Client: My target is a HicB-like antitoxin domain protein, with this sequence: MRFTAVITKEGKWYIAHCVELGVVSQGRTIEEAQANLKEAVELYIESFGREDLPESSCEVILYPFEVAI

My starting nanobody is: QVQLQESGGGLVQAGGSLTLSCAVSGLSLRGLGVGWFRQAPGKEREFVAAINARDGSTYYTDSVKGRFTISRDNAKNTVFLQMNSLKPEDTAVYYCAALPGYLEGFYDRESYYNYWGQGTQVTVSS

The two are predicted to dock like this:
Amino acid sequence: MRFTAVITKEGKWYIAHCVELGVVSQGRTIEEAQANLKEAVELYIESFGREDLPESSCEVILYPFEVAI
Amino acid sequence: QVQLQESGGGLVQAGGSLTLSCAVSGLSLRGLGVGWFRQAPGKEREFVAAINARDGSTYYTDSVKGRFTISRDNAKNTVFLQMNSLKPEDTAVYYCAALPGYLEGFYDRESYYNYWGQGTQVTVSS
């Protein structure tokens, strides 16, 4: 099953967000944040009962846009 | 459906104690960070305490350190906030919130919490 991580840098931390599930994790490197996010997503999916798994219906589109300021 | 239900609020005299409970249904507490937030009338909601999903580390805002204790019971799928030495300034609606994942430095950011309870009123009389 495939998921999408969006990673932002906040101070010295990289914060990884799983867009489809709303799971969050962090690391001191991009690689650490991604690995920690993977672990957190696996636990989150496991934490549902078999019959209570969230439906997978999300298509993720990352669309940069500009505004005049 | 994932639901968080707070209980244990009420009226208490200053110096007294209350225990708040946050029962989680539809999702196992494993892998969830849980936090308590509170909102006094006319104020912004503020962080009180959190317990980390990874290692069970606890975090407290300065004004409650030494008085409040957050804990979890995975078998009951419930998080507790033990509130001792209560002050009138602790009067607020207390909200339980949960985030899937692991945070160390950002446990006080409301935007990271996916699930929220309805709140329970705590009133501390002088």

Where do they meet?

Consultant: The site spans target strands carrying E10, W13, I15, H17 and G22 to Q26, and a helical face from N36 to S47, followed by F48. The nanobody's CDR3 pairs its backbone with target V24 and covers the strands, while CDR1 and CDR2 meet the helix. Numbering is sequential along each chain, with no antibody scheme. Every structure and binding verdict here comes from computation rather than experiment.

Client: Call the best design so far the parent, and compare each variant with it. Is binding weaker or stronger with G101L?

Consultant: Weaker, by prediction. G101 in CDR3 only grazes target V23, V24 and A40, and with leucine the nanobody cannot be placed reliably. Both neighbours of G101 make backbone hydrogen bonds to V24, so a side chain here may crowd that pairing.

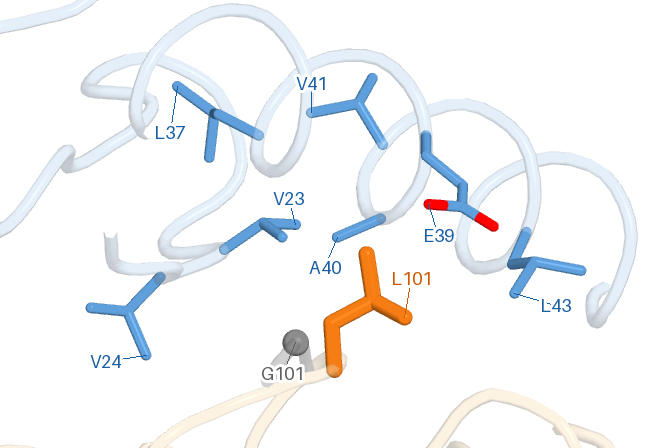
G101L laid onto the parent's pose near target V23, V24 and A40, with the old side chain gray, the new one orange and target residues blue. Each close-up shows one of several predicted models, with close polar atoms joined by dashes; the description keeps to bonds found in a majority of the models.

Client: Would G31A/L99Y help or hurt the interaction?

Consultant: Help, by a large predicted margin, and this becomes the parent. In CDR1, G31 hardly reaches target L43, whereas alanine rests against L43 and Y44. In CDR3, tyrosine turns a glancing contact with target V24 into packing. Binder Y102 and G105 gain hydrogen bonds to target E39 and Q26, though L103 and N114 lose contacts. Better coverage of nonpolar surface may explain the gain, but neither swap can claim it alone.

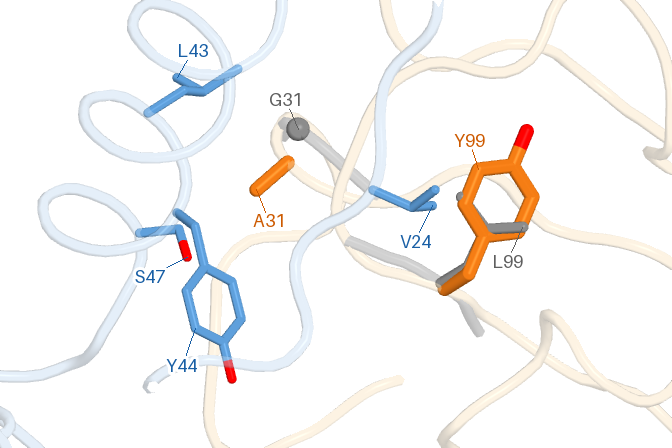
G31A/L99Y with target V24, L43, Y44 and S47.

Client: Classify the effect of L27V/E104F on affinity: enhancing, neutral or detrimental?

Consultant: Enhancing, as modelled, so both swaps carry forward. Valine keeps leucine's contacts with target Y44, S47 and F48. Phenylalanine, like glutamate, lies against target W13 and bonds to Q26 through its backbone. Binder V2 and L103 regain packing on target F48 and Q26. An aromatic ring plausibly suits W13 better than a charge does, though the contacts don't settle which swap matters.

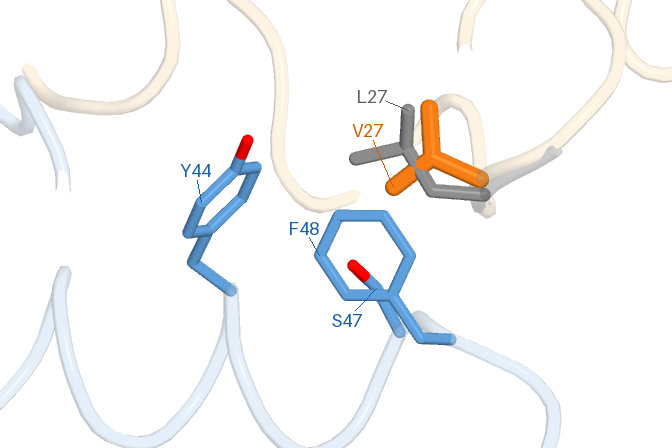
L27V with target Y44, S47 and F48.

Client: What's the binding verdict on Y102W/F106L?

Consultant: Unfavorable: weaker predicted binding. Tryptophan keeps the backbone pairing with target V24 and reaches N36, but lacks tyrosine's hydrogen bond to E39. Binder F106 spans target E10, W13 and I15, while the smaller leucine holds only E10. Either loss could be responsible.

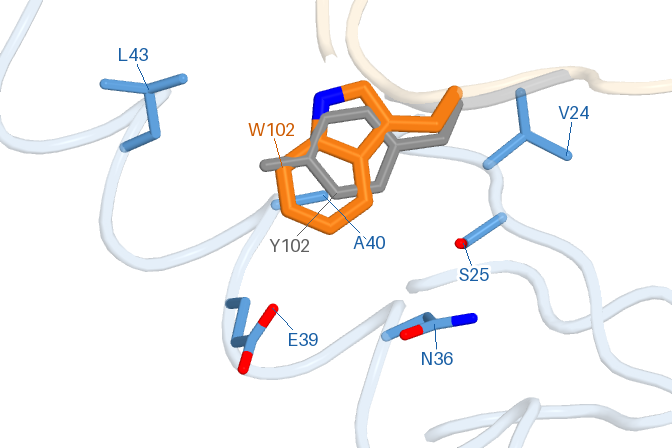
Y102W with target V24, N36, E39 and A40.

Client: If I drop L32G from the panel, do I miss a better binder?

Consultant: No, drop it; computed binding declines sharply. L32 in CDR1 has no consistent contact with the target, yet the glycine variant has no dependable bound arrangement. Direct contacts don't explain this. Leucine may support the loop's shape, which flexible glycine would loosen.

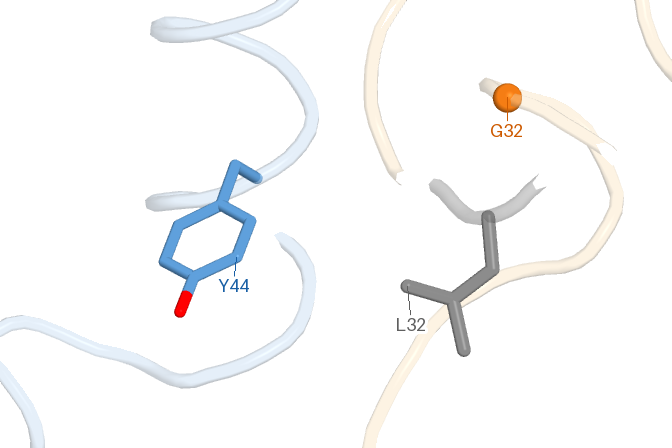
L32G with target Y44.

Client: Weaker or stronger with R54K/Y99N?

Consultant: Weaker, in the model. Lysine in CDR2 preserves arginine's hydrogen bond to target N36 and salt bridge to E39. Asparagine only skims target G22 and V24, where tyrosine packs against V24, and binder L103 also leaves V24. Despite new backbone bonds from binder Y102, I suspect uncovering V24 is costly, though the swaps aren't separated.

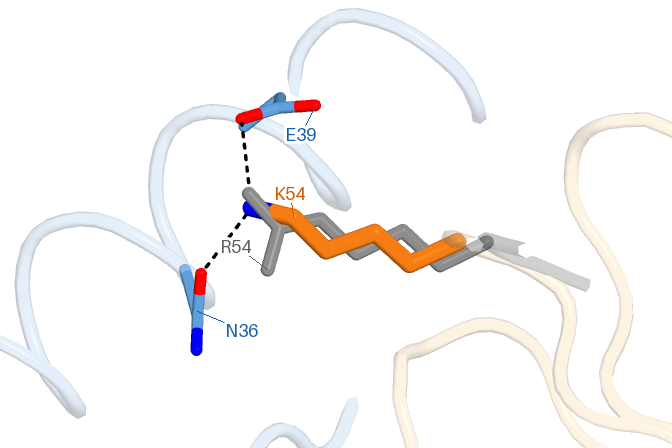
R54K with target N36 and E39.

Client: Would A31G/F104S help or hurt?

Consultant: Hurt, and the predicted loss is large. Glycine gives up alanine's packing on target L43 and Y44. Serine keeps the backbone bond to target Q26 and adds another hydrogen bond there, but loses the ring's contact with W13. The extra polar bond apparently cannot repay losses at two nonpolar patches.

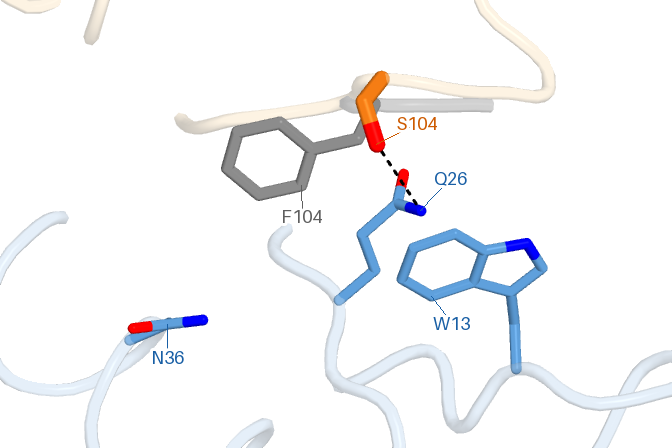
F104S with target W13, Q26 and N36.

Client: Is R30I enhancing, neutral or detrimental?

Consultant: Neutral for predicted affinity, so the parent stays. Arginine and isoleucine at this CDR1 position both lean on target L43. That suggests the contact uses the side chain's carbon atoms and has little need of its charge.

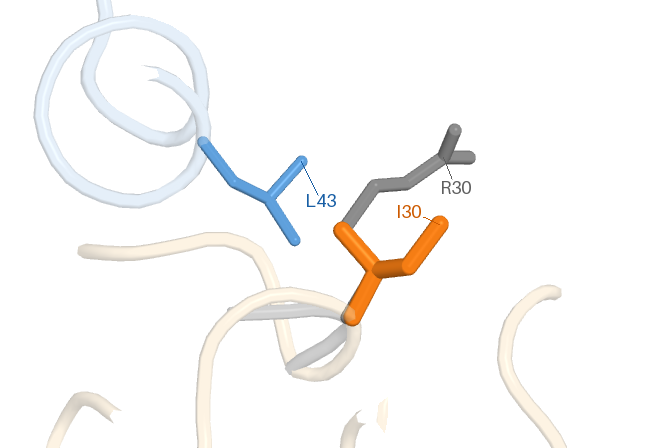
R30I with target L43.

Client: What's the verdict on G101F?

Consultant: Unfavorable: much weaker binding is expected. Glycine sits lightly against target V23, V24 and A40, while phenylalanine leaves no trustworthy model of the complex. As with leucine, the likely trouble is lack of room where strand and helix meet.

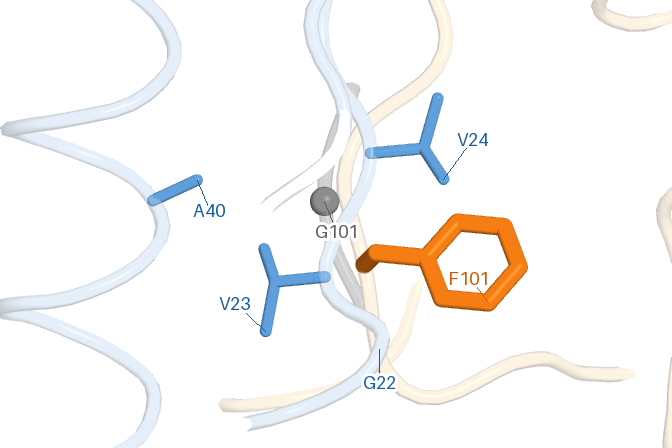
G101F with target G22, V23, V24 and A40.

Client: Would leaving out A31P/Y112F mean missing a better binder?

Consultant: No, it is predicted to bind about the same, and the parent stands. Proline keeps target L43 and Y44 and adds S47 and F48. Phenylalanine in CDR3 keeps target H17 and V24 and adds I15. However, binder V27 and S28 lose their hold on S47, including a backbone hydrogen bond, so gains and losses may cancel.

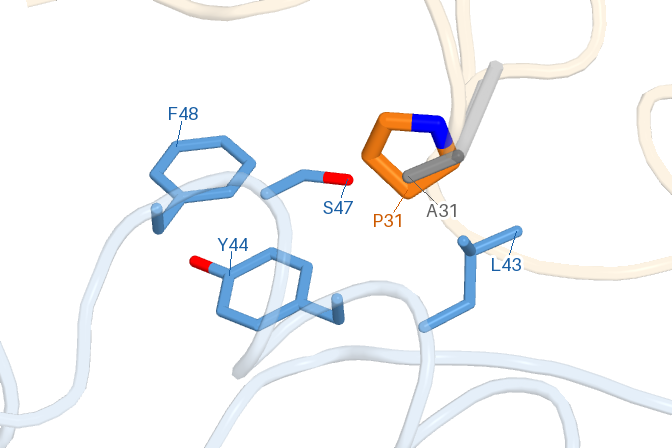
A31P with target L43, Y44, S47 and F48.

Client: Weaker or stronger with R54T/N114R?

Consultant: Far weaker, by prediction. Short, uncharged threonine loses both the salt bridge to target E39 and the hydrogen bond to N36. In CDR3, N114 just brushes target G22, while arginine bonds to the backbone of target L21. The lost charge pair is a plausible cause, but the new arginine may carry its own cost.

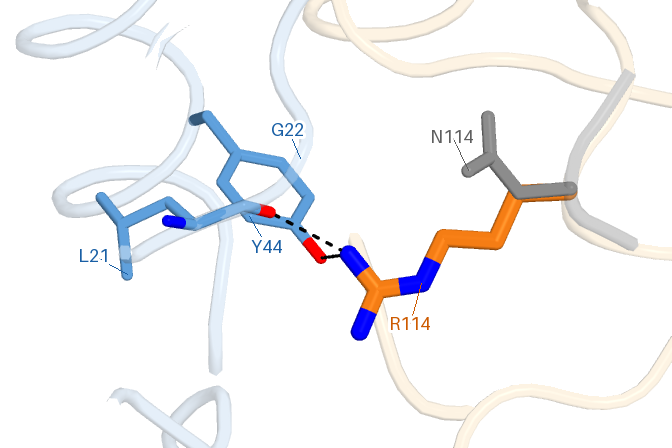
N114R with target L21, G22 and Y44.

Client: Would G101Y/F106N help or hurt?

Consultant: Hurt, severely, in the prediction. The variant has no reliable placement, so its contacts are unknown. Tyrosine puts a ring where glycine fits beside target V23, V24 and A40, and asparagine removes the ring covering E10, W13 and I15. Crowding and lost packing could both contribute.

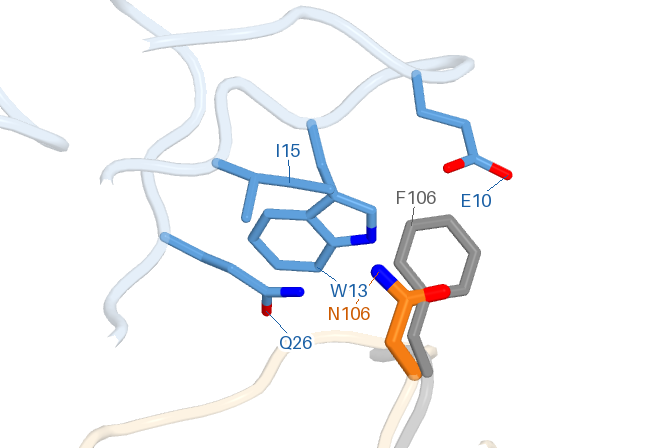
F106N laid onto the parent's pose near target E10, W13, I15 and Q26.

Client: How would you classify G105A: enhancing, neutral or detrimental?

Consultant: Enhancing for computed affinity, and it becomes the parent. Alanine keeps glycine's backbone bond to target Q26 and sets its methyl group against W13. Neighbouring binder F104 also gains packing on Q26. This swap comes alone, so it earns the credit, probably by filling a small gap and perhaps by steadying CDR3.

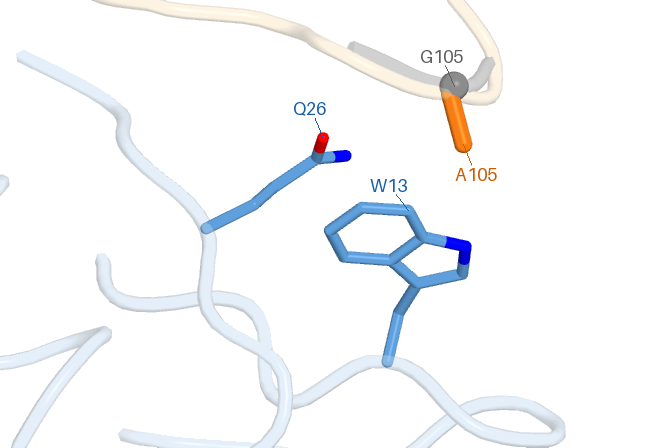
G105A with target W13 and Q26.

Client: What's the binding verdict on S28R/G101S?

Consultant: Unfavorable: far weaker modelled binding. Arginine in CDR1 still touches target S47 but loses the backbone pairing with it. Serine at 101 packs against target V24 and bonds to its backbone, yet binder P100 loses its own bond there, Y99 leaves V24, and A31 leaves target Y44. Even a small side chain at 101 may displace its neighbours, although S28R could share the blame.

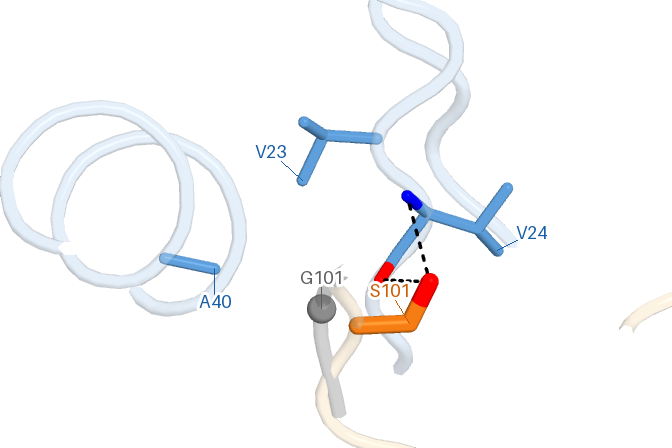
G101S with target V23, V24 and A40.

Client: If Y102W/F104A comes off the panel, do I lose a better binder?

Consultant: No, binding is expected to decline. Tryptophan again trades the hydrogen bond to target E39 for contact with N36. Alanine keeps the backbone bond to target Q26 but loses phenylalanine's packing on W13 and Q26, and binder L103 slips off Q26 too. Binder R54 regains a bond to N36, apparently too little to compensate.

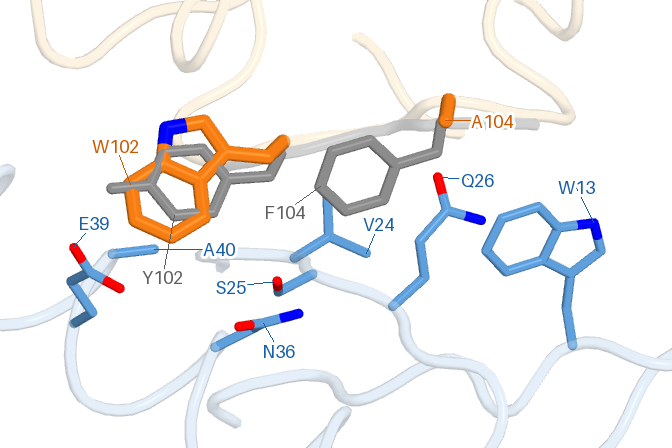
Y102W/F104A with target W13, V24, Q26, N36 and E39.

Client: Weaker or stronger with R30W/P100H?

Consultant: Weaker, as computed. R30 only grazes target L43 in this parent, while tryptophan covers L43, E46 and S47. Histidine keeps proline's contacts with target V23, V24 and Y44 and adds F48. But binder A31 and Y115 lose their contacts with Y44, and Y99 loses V24. The larger residues seem to gain surface at their neighbours' expense.

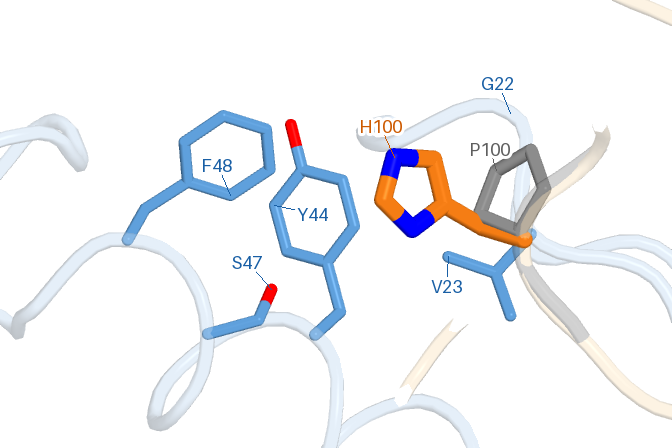
P100H with target V23, Y44, S47 and F48.

Client: On the parent carrying A105, would A31G/F104S help or hurt?

Consultant: Hurt, again by a wide predicted margin. Serine now keeps contact with target W13 and the backbone bond to Q26, but lacks phenylalanine's packing on Q26. Glycine loses target Y44 and scarcely reaches L43. The loss at 31 recurs on both parents, which suggests that methyl group matters without isolating it.

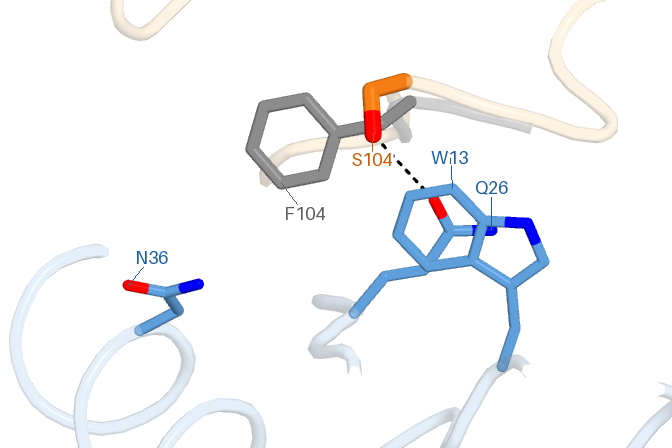
F104S with target W13, Q26 and N36.

Client: Which design comes out best overall?

Consultant: The one carrying L27V/G31A/L99Y/E104F/G105A. It is predicted to bind far better than the start, with a confidently modelled interface. Its sequence is: QVQLQESGGGLVQAGGSLTLSCAVSGVSLRALGVGWFRQAPGKEREFVAAINARDGSTYYTDSVKGRFTISRDNAKNTVFLQMNSLKPEDTAVYYCAAYPGYLFAFYDRESYYNYWGQGTQVTVSS

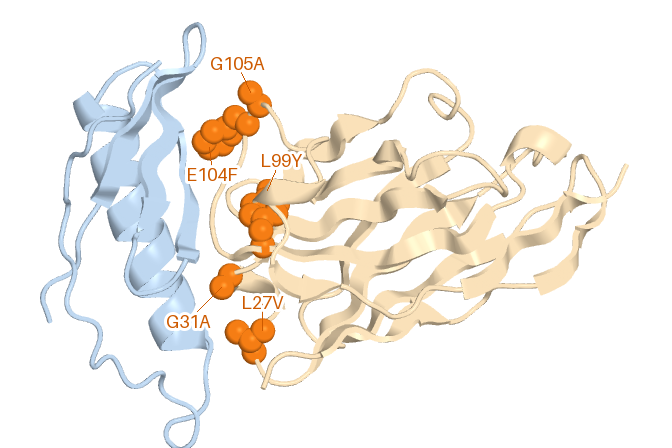
The final complex, with the target pale blue, the binder pale orange and side chains that differ from the start as orange spheres.

Client: So what does this target want from a binder?

Consultant: The predictions favor a CDR3 lying close along the target strand, with binder P100 and Y102 bonded to the backbone of V24 and glycine between them. Around that core they favor nonpolar coverage of suitable size: aromatic Y99 on target V24, aromatic F104 and F106 with small A105 around target W13, and alanine at 31 on target L43 and Y44, where proline also seems tolerated. Target E39 appears best served by a positive residue at binder 54 and the hydroxyl of Y102, while binder S28 holds target S47 through its backbone.

They disfavor a side chain at binder 101, glycine at 31 or 32, and shrinking the rings at 99, 104 or 106. Many of these preferences rest on paired swaps, so the clearest are glycine over bulky residues at 101, leucine over glycine at 32, and alanine over glycine at 105. Added contacts tend to improve predicted binding only when the central backbone pairing and most of the neighbouring packing survive.